# A nanobody against a TnpC family protein

Let's begin with a glutamate. It sits midway along a helical stretch of our target, a mobilizable transposon protein of the TnpC family from Porphyromonas, and offers both a negative charge to pair with and a carbon stem to lean against. Every binding effect we will discuss, like every structure, comes from computation and would need testing in the lab.

Here is the target, possibly a single domain of the protein: MAPKSIEPEFIQEIRVNQQRKQSDKSKEKLEIAISYTQHEFAPYVSDDDLKELCQHITAYSEGNILQNPQPVRVVKLTSLDLYHFGWNIWKHFSIGKQDEVALFLKLVFAEALKDVEPDTIKSHLKDEEQKGLIKIQKRLLE

And here is our starting nanobody: EVQLVESGGGLVQAGGSLRLSCVASGITEPLITMAWYRQPPGNERDWVATILIFMELYADSVKGRFTVSRDNAKNTLYLQMNSLEPEDTATYYCWDRKRRIWGQGTLVTVSS

Predicted structure:
């Protein structure tokens, strides 16, 4: 397209449409992550903790980590599973450093990871990719 | 085998309403995450709305005008479309994210 500088409202219309498309794609990316999270965690968390986890994922997609979270409590999942989840979420959104997803995991799963430092979490995100109940995935289901 | 069949499309004037249905058959497990996508003529398929376990998500272009819902007893996903605009003209598809199954689509044409 080769737009002329003929009318300010034409240019503004282009800008609004592009912003809307970007916002829609961002929300679709969130929907994929939420769907993944619900399917993976439903057997291992209560309904209330699943809602809480989804709120954390939503905040993470916006570049935020909630500072006063109610911890999400899990059964049967190990640290390895949580590391894999973190790596999958980090890879899916591609909106930050692994340091930030390590901090996210530490805060969200505070009880399960109480004895693990964030640097340790970061260095082991992809350990043993084919093991655990939650495995590394190159792409979340679209 | 699971199949998804959309219906309810048609021609409507701008400002009008339509309700789309997506009926699932061959179901052995509950439908959990279901989505609506649309493909405007000559364009790529765009996400519209998704219904999840306890939340619904909407594209900004349809938020406030479209409502996704479901009737689990009928294995049916709905999309209520209000205040339709010509830009809503598209073939609408339902999508089962877990099973990776598309429906065949139903055409919605919004005239000005």
């Amino acid at each position: 397209m080769a737009p002329k500088s003929i009318e300010p409202e034409f240019i503004q219309e282009i800008r609004v449409n592009q912003q809307r498309k970007q916002s829609d794609k961002s929300k679709e990316k969130l929907e994929i992550a939420i769907s993944y999270t619900q399917h993976e965690f439903a057997p291992y968390v209560s309904d209330d903790d699943l809602k809480e986890l989804c709120q954390h994922i939503t905040a993470y997609s916006e570049g935020n980590i909630l500072q006063n979270p109610q911890p999400v409590r899990v059964v049967k999942l190990t640290s390895l599973d949580l590391y894999h989840f973190g790596w999958n979420i980090w890879k899916h959104f591609s909106i930050g450093k692994q340091d930030e997803v390590a901090l996210f995991l530490k805060l969200v799963f505070a009880e399960a990871l109480k004895d693990v430092e964030p640097d340790t979490i970061k260095s082991h995100l992809k350990d043993e990719e084919q093991k655990g109940l939650i495995k590394i995935q190159k792409r979340l289901l679209e | 085998e699971v199949q998804l069949v959309e219906s309810g499309g048609g021609l409507v004037q701008a400002g009008g309403s339509l309700r789309l249905s997506c009926v699932a058959s061959g179901i052995t497990e509950p439908l959990i995450t279901m989505a609506w996508y649309r493909q405007p003529p000559g364009n790529e398929r765009d996400w519209v709305a998704t219904i999840l376990i306890f939340m619904e998500l909407y594209a900004d272009s349809v938020k406030g005008r479209f409502t996704v819902s479901r009737d689990n007893a009928k294995n049916t996903l709905y999309l209520q479309m209000n205040s339709l605009e010509p830009e809503d003209t598209a073939t609408y598809y339902c999508w089962d994210r877990k099973r990776r199954i598309w429906g065949q689509g139903t055409l919605v044409t919004v005239s000005s």

Numbering runs sequentially along each chain, without an antibody scheme. Our glutamate is target E31, and it forms a salt bridge with binder R97 in CDR3. To one side, the nanobody's framework meets target D24, K27 and E28. To the other, its loops reach target I34, S35, Q38 and H39, and on to L50 and K51.

Mutations are always in the binder, and we compare each variant with the baseline, the best design so far.

## I53→F/F54→R

We first try I53→F/F54→R in CDR2, which the calculation strongly disfavors. In the baseline, I53 holds target Q38 through packing and a backbone hydrogen bond, while F54 lies against target L50, K51 and C54. The variant has no reliable placement. Arginine may suit that greasy, lysine-flanked patch poorly, but both residues change together.

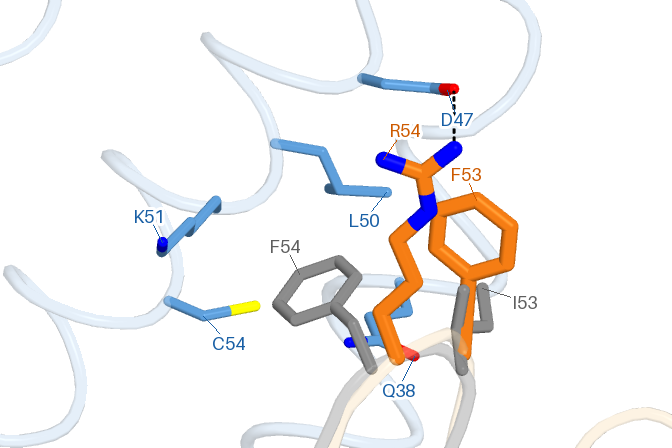
I53→F/F54→R near target Q38, L50, K51 and C54, with old side chains in gray, new ones in orange and target residues in blue. These views use one predicted model apiece and draw its polar contacts as dashes; the text goes by what most predictions agree on, which may be fewer bonds.

## L57→F/K98→F

L57→F/K98→F comes out ahead in the prediction. In CDR2, leucine 57 touches only target E31, whereas phenylalanine also covers L30 and I34. In CDR3, lysine 98 rests on target H39, and its replacement adds S35 and L141. Both rings plausibly bury more nonpolar surface, although we cannot yet divide the credit. This becomes our baseline.

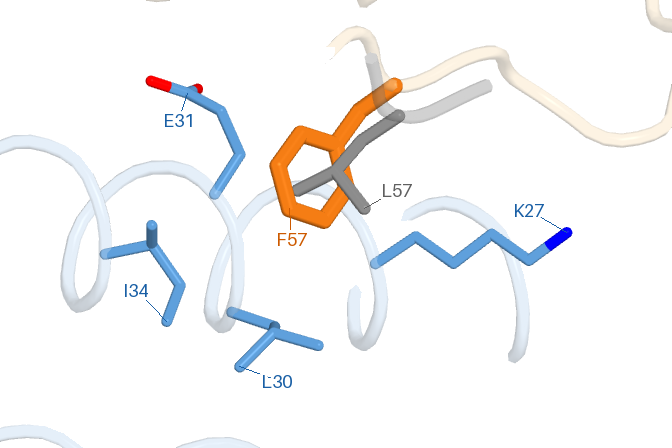
L57→F beside target L30, E31 and I34.

## F57→L/F98→G

With F57→L/F98→G, the prediction falls far behind. Leucine retreats to target E31 alone, and glycine, having no side chain, leaves target S35, H39 and L141. Compared with our starting design, the only difference is glycine for lysine at 98.

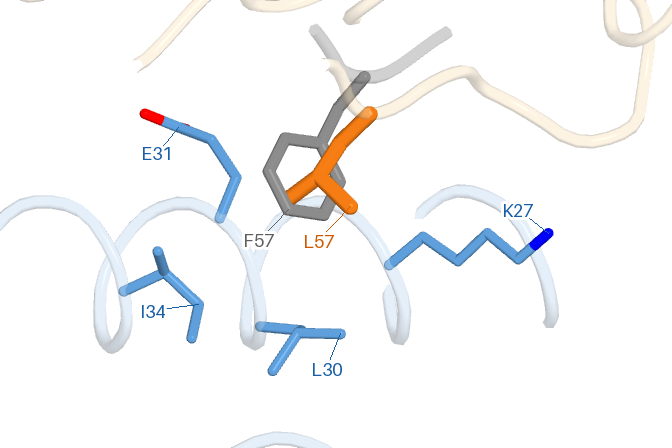
F57→L beside target L30, E31 and I34.

## T33→I/F54→T/F57→D

T33→I/F54→T/F57→D is heavily disfavored, and no trustworthy complex emerges. Isoleucine in CDR1 cannot reproduce threonine's side-chain hydrogen bond to target S35. Both CDR2 rings disappear, and aspartate would put a negative charge near target E31. Any of these could contribute.

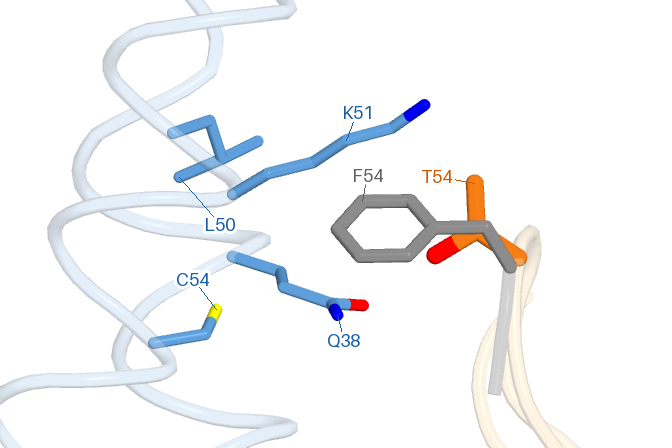
F54→T, with the variant laid onto the earlier design's pose, near target Q38, L50 and K51.

## L52→G/F57→L/F98→K

Next, L52→G/F57→L/F98→K comes out behind in the prediction. Binder L52 in CDR2 normally lies across target I34 and S35, but glycine merely grazes Q38. The other mutations restore the starting residues and their narrower contacts. We lose nonpolar coverage in several places, so we cannot single out glycine.

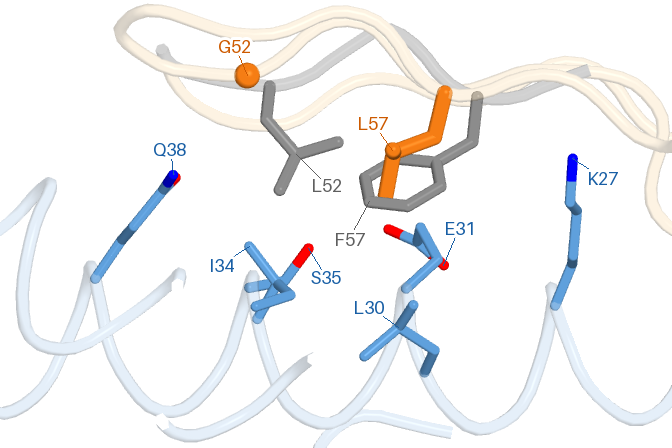
L52→G and F57→L along target L30, E31, I34, S35 and Q38.

## T33→A/T50→W

The pair T33→A/T50→W is disfavored by a wide margin. Alanine gives up the hydrogen bond to target S35. Tryptophan in CDR2 still packs against target E31, but without threonine's hydrogen bond. Notice that framework Y37 also loses target E28, which suggests the bulky ring disturbs how the nanobody sits.

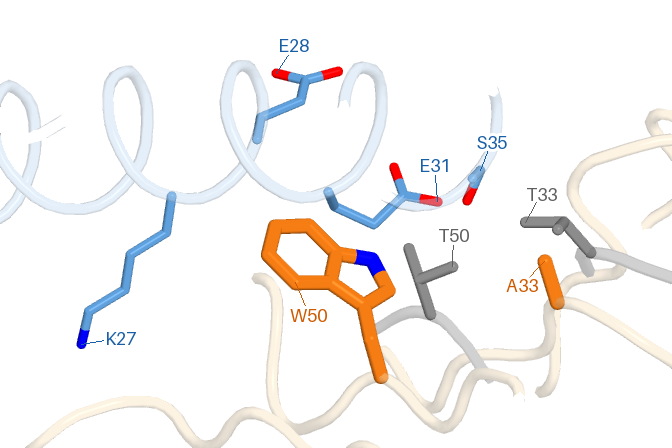
T33→A and T50→W near target E28, E31 and S35.

## T33→S/F57→L/F98→Y

For T33→S/F57→L/F98→Y, the prediction is essentially level, and we keep the baseline. Serine retains the hydrogen bond to target S35, and leucine reaches target L30 and E31. Tyrosine keeps a ring against target H39 and L141 while hydrogen bonding to H39. So position 57 can apparently do without its ring in this company.

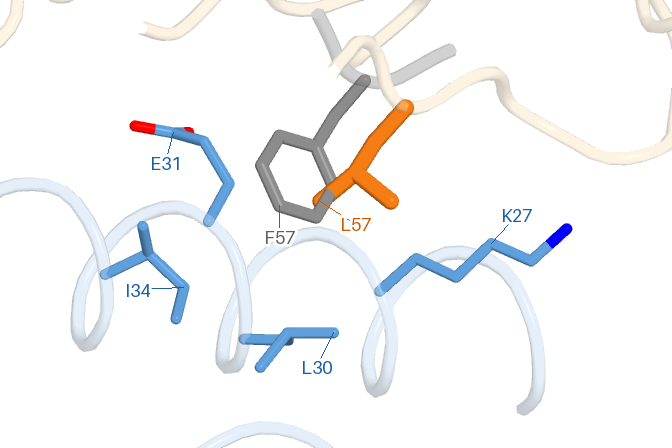
F57→L near target K27, L30, E31 and I34.

## M55→L/F57→L/F98→G

M55→L/F57→L/F98→G lands far behind in the prediction. Methionine 55 in CDR2 only brushes target I34 and Q38, and leucine there makes no lasting contact. As before, L57 keeps just target E31 and G98 contacts nothing steadily. Since leucine at 57 has just been tolerated, suspicion falls on the emptied position 98.

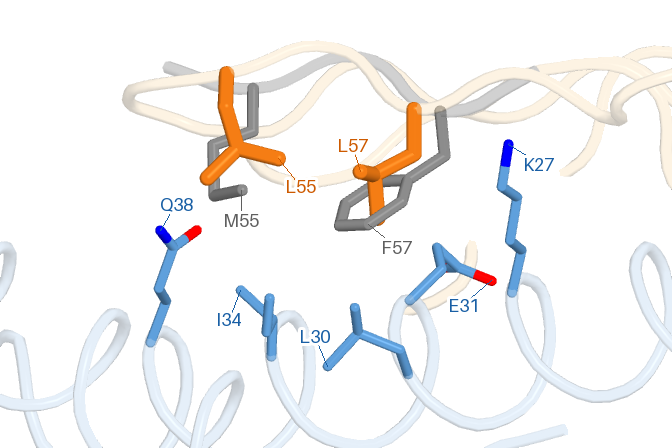
M55→L and F57→L near target L30, E31, I34 and Q38.

## T50→R/I53→Q

The calculation sharply disfavors T50→R/I53→Q and finds no convincing arrangement. Binder T50 hydrogen bonds to target E31, while I53 only skims Q38 in this baseline. Arginine beside a glutamate sounds attractive, but binder R97 already pairs with it, and another long cation may not fit. Glutamine's share remains unknown.

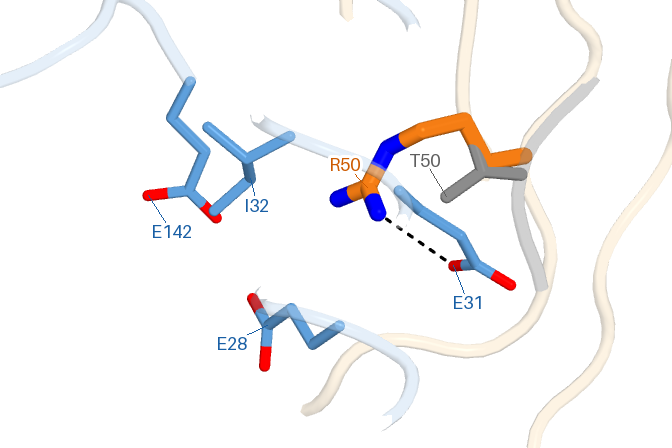
T50→R among target E28, E31, I32 and E142.

## I32→T/M55→S/F57→N

Now take I32→T/M55→S/F57→N, which comes out well behind. Binder positions 32 and 55 go from marginal contact to none that persists. Asparagine gains a hydrogen bond to target E31 but abandons L30 and I34. Meanwhile, binder T50 loses its hydrogen bond to E31 and R97 its salt bridge. The new polar contact seems a poor exchange.

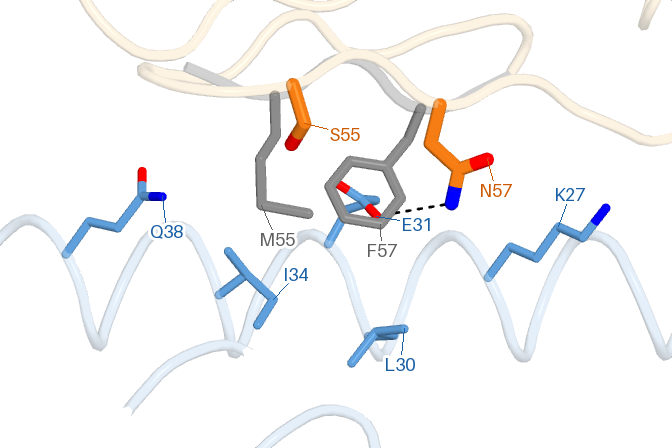
M55→S and F57→N near target L30, E31, I34 and Q38.

## R97→F/F98→Y/R100→M

In CDR3, R97→F/F98→Y/R100→M is strongly disfavored, leaving the binding geometry uncertain. Phenylalanine cannot replace the salt bridge from binder R97 to target E31, and methionine removes a positive charge that hovers near target E142. We have seen tyrosine tolerated at 98, so the lost arginines are the likelier cause.

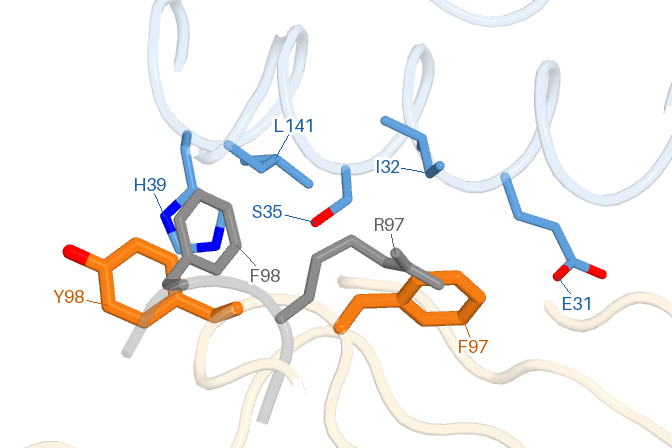
R97→F/F98→Y near target E31, I32, S35, H39 and L141.

## F57→L/Y58→E/A59→G

The neighboring CDR2 mutations F57→L/Y58→E/A59→G are favored by the calculation. Leucine keeps target L30 and E31, though not I34. Where tyrosine hardly met target K27, E58 makes a backbone hydrogen bond to it. Glycine eases off target D24, framework S61 gains hydrogen bonds to D24, and framework D60 escapes its close approach to that like charge. This segment may simply settle more comfortably. We carry all three mutations forward.

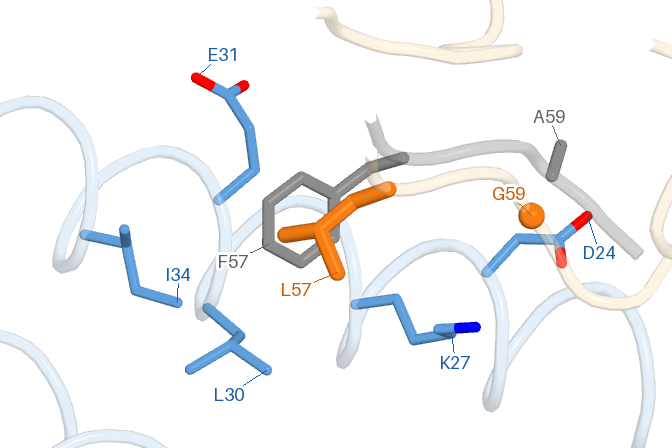
F57→L and A59→G along target D24, K27, L30 and E31.

## L52→W/G59→H/R100→K

L52→W/G59→H/R100→K trails far behind in the prediction. Yet tryptophan adds packing on target E31 and a hydrogen bond to S35, and histidine hydrogen bonds to target D24. In exchange, lysine loses arginine's hydrogen bonds to the backbone of target L141 and E142, and binder Y37 lets go of target E28. Perhaps the larger residues gain local contacts at the expense of overall fit.

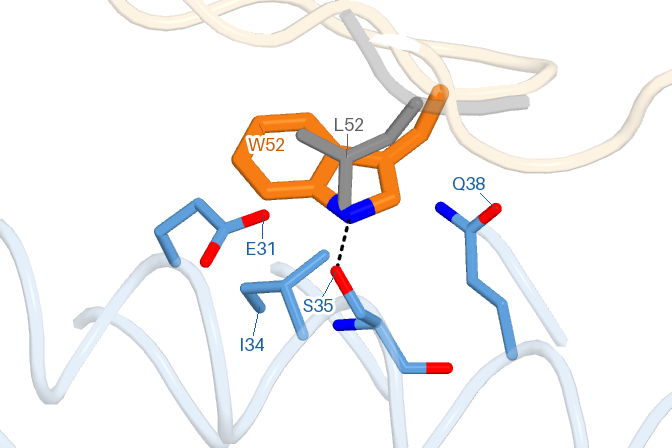
L52→W against target E31, I34, S35 and Q38.

## L52→G/E58→Y/F98→K

The calculation puts L52→G/E58→Y/F98→K far behind. Glycine again vacates target I34 and S35, tyrosine loses the backbone hydrogen bond to target K27, and lysine keeps only target H39. Binder D60 also returns to its unfavorable closeness to target D24. The damage appears spread across the interface.

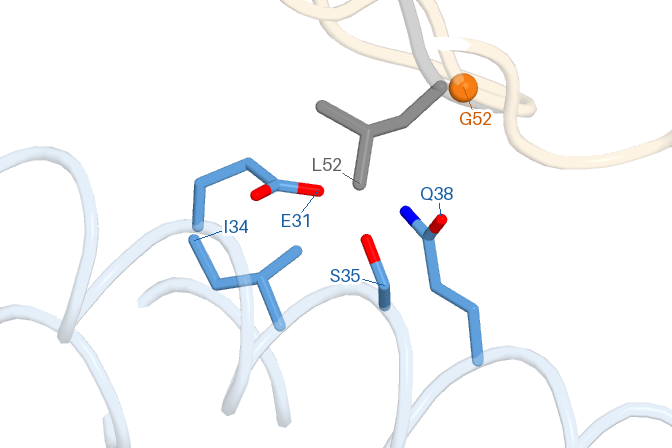
L52→G near target I34, S35 and Q38.

## E29→D/T33→Y/R100→K

With E29→D/T33→Y/R100→K, the prediction comes out ahead. Position 29 in CDR1 has no stable target contact either way. Threonine 33 now only packs on target S35, whereas tyrosine spans S35, Q38 and H39 and hydrogen bonds to the H39 backbone. Lysine keeps a hydrogen bond to the backbone of target E142, though not L141. Tyrosine's reach is the most visible explanation, but it is not tested alone. We adopt the whole set as our baseline.

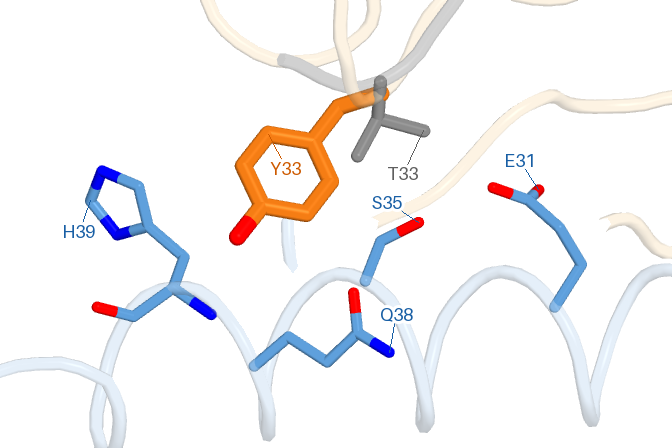
T33→Y beside target S35, Q38 and H39.

## L52→I/F54→V/K100→R

L52→I/F54→V/K100→R is heavily disfavored, with no dependable model of the complex. Arginine at 100 has served in earlier baselines, so we look to CDR2. Isoleucine branches differently from the leucine on target I34 and S35, and valine may be too short to reach target L50 and K51. Being hydrophobic is apparently not enough.

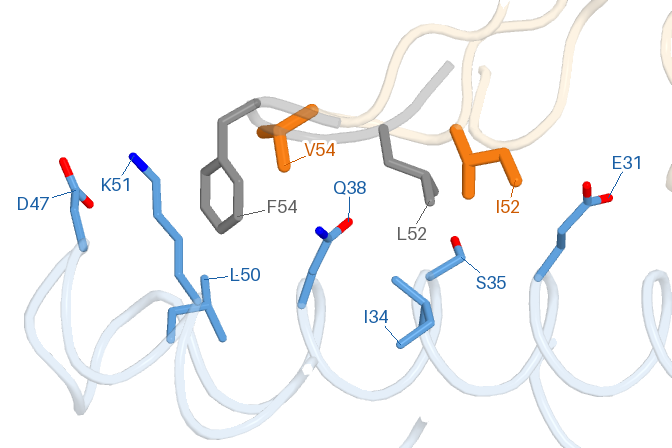
L52→I and F54→V near target I34, S35, L50 and K51.

## F54→Q/G59→Y/F98→Y

F54→Q/G59→Y/F98→Y also comes out far behind, without a credible docking position. Glutamine replaces the ring on target L50 and K51 with a polar group, and tyrosine at 59 brings bulk where glycine scarcely meets target D24. Either seems more disruptive than adding a hydroxyl at 98, beside target H39.

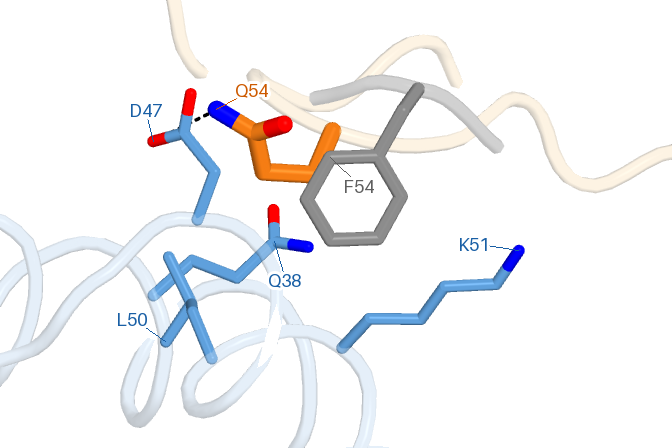
F54→Q near target Q38, D47, L50 and K51.

## L52→F/G59→A/F98→K

The calculation disfavors L52→F/G59→A/F98→K. Phenylalanine extends position 52 from target I34 and S35 onto E31 and Q38, and alanine rests against target D24. But lysine 98 makes no steady contact, and binder Y33 loses target S35 and H39. The added packing seems not to compensate for weakening that end of the site.

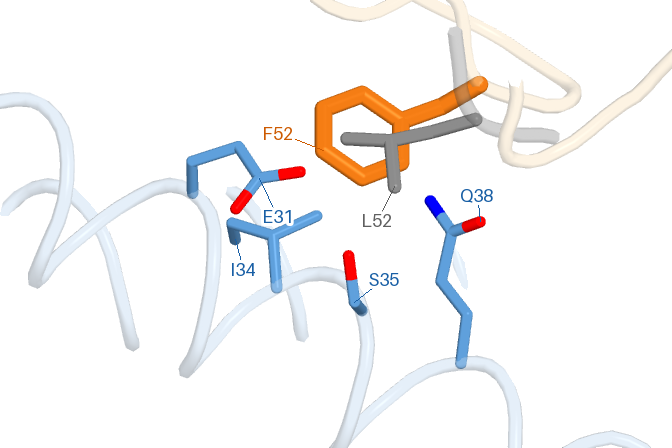
L52→F against target E31, I34, S35 and Q38.

## What this target wants from a binder

Our best design is the baseline established by E29→D/T33→Y/R100→K. Relative to the start, it carries E29→D/T33→Y/Y58→E/A59→G/K98→F/R100→K. It comes out far ahead in the prediction, and its interface is modelled with confidence.

Its sequence is: EVQLVESGGGLVQAGGSLRLSCVASGITDPLIYMAWYRQPPGNERDWVATILIFMELEGDSVKGRFTVSRDNAKNTLYLQMNSLEPEDTATYYCWDRFRKIWGQGTLVTVSS

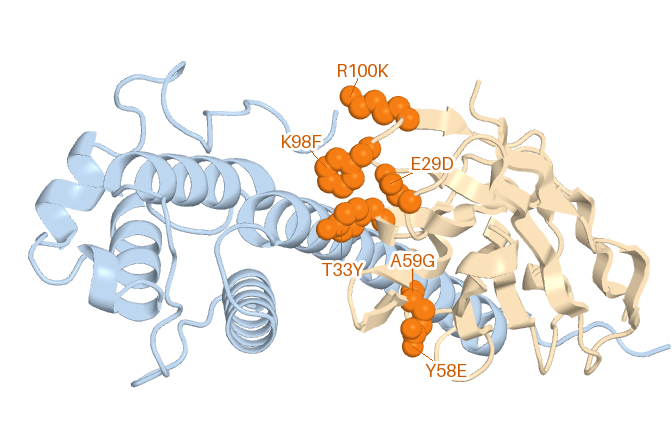
The whole final complex, with the target in pale blue, the binder in pale orange and side chains that differ from the start as orange spheres.

So let's return to target E31. The predictions favor surrounding it with binder R97 for the salt bridge, a compact threonine at 50, and leucine or phenylalanine at 57.

Around target S35, H39 and L141, they favor aromatic rings: tyrosine at binder 33, and phenylalanine, or possibly tyrosine, at 98. They also favor keeping binder L52 on target I34 and F54 on target L50 and K51. Every variant that changes either one falls behind, though always alongside other mutations.

At the polar end, the favored arrangement has binder E58 and a small residue at 59, with D60 and S61 meeting target S23, D24 and K27, and Y37 holding target E28. Lysine or arginine at binder 100 suits the region around target E142.

The predictions argue against bulk at binder 50 or 59, glycine at 52 or 98, small polar residues at 57, and giving up the charge at 97. Because the mutations come in groups, these preferences are inferences. Above all, the calculation favors new contacts that leave the rest of the interface in place.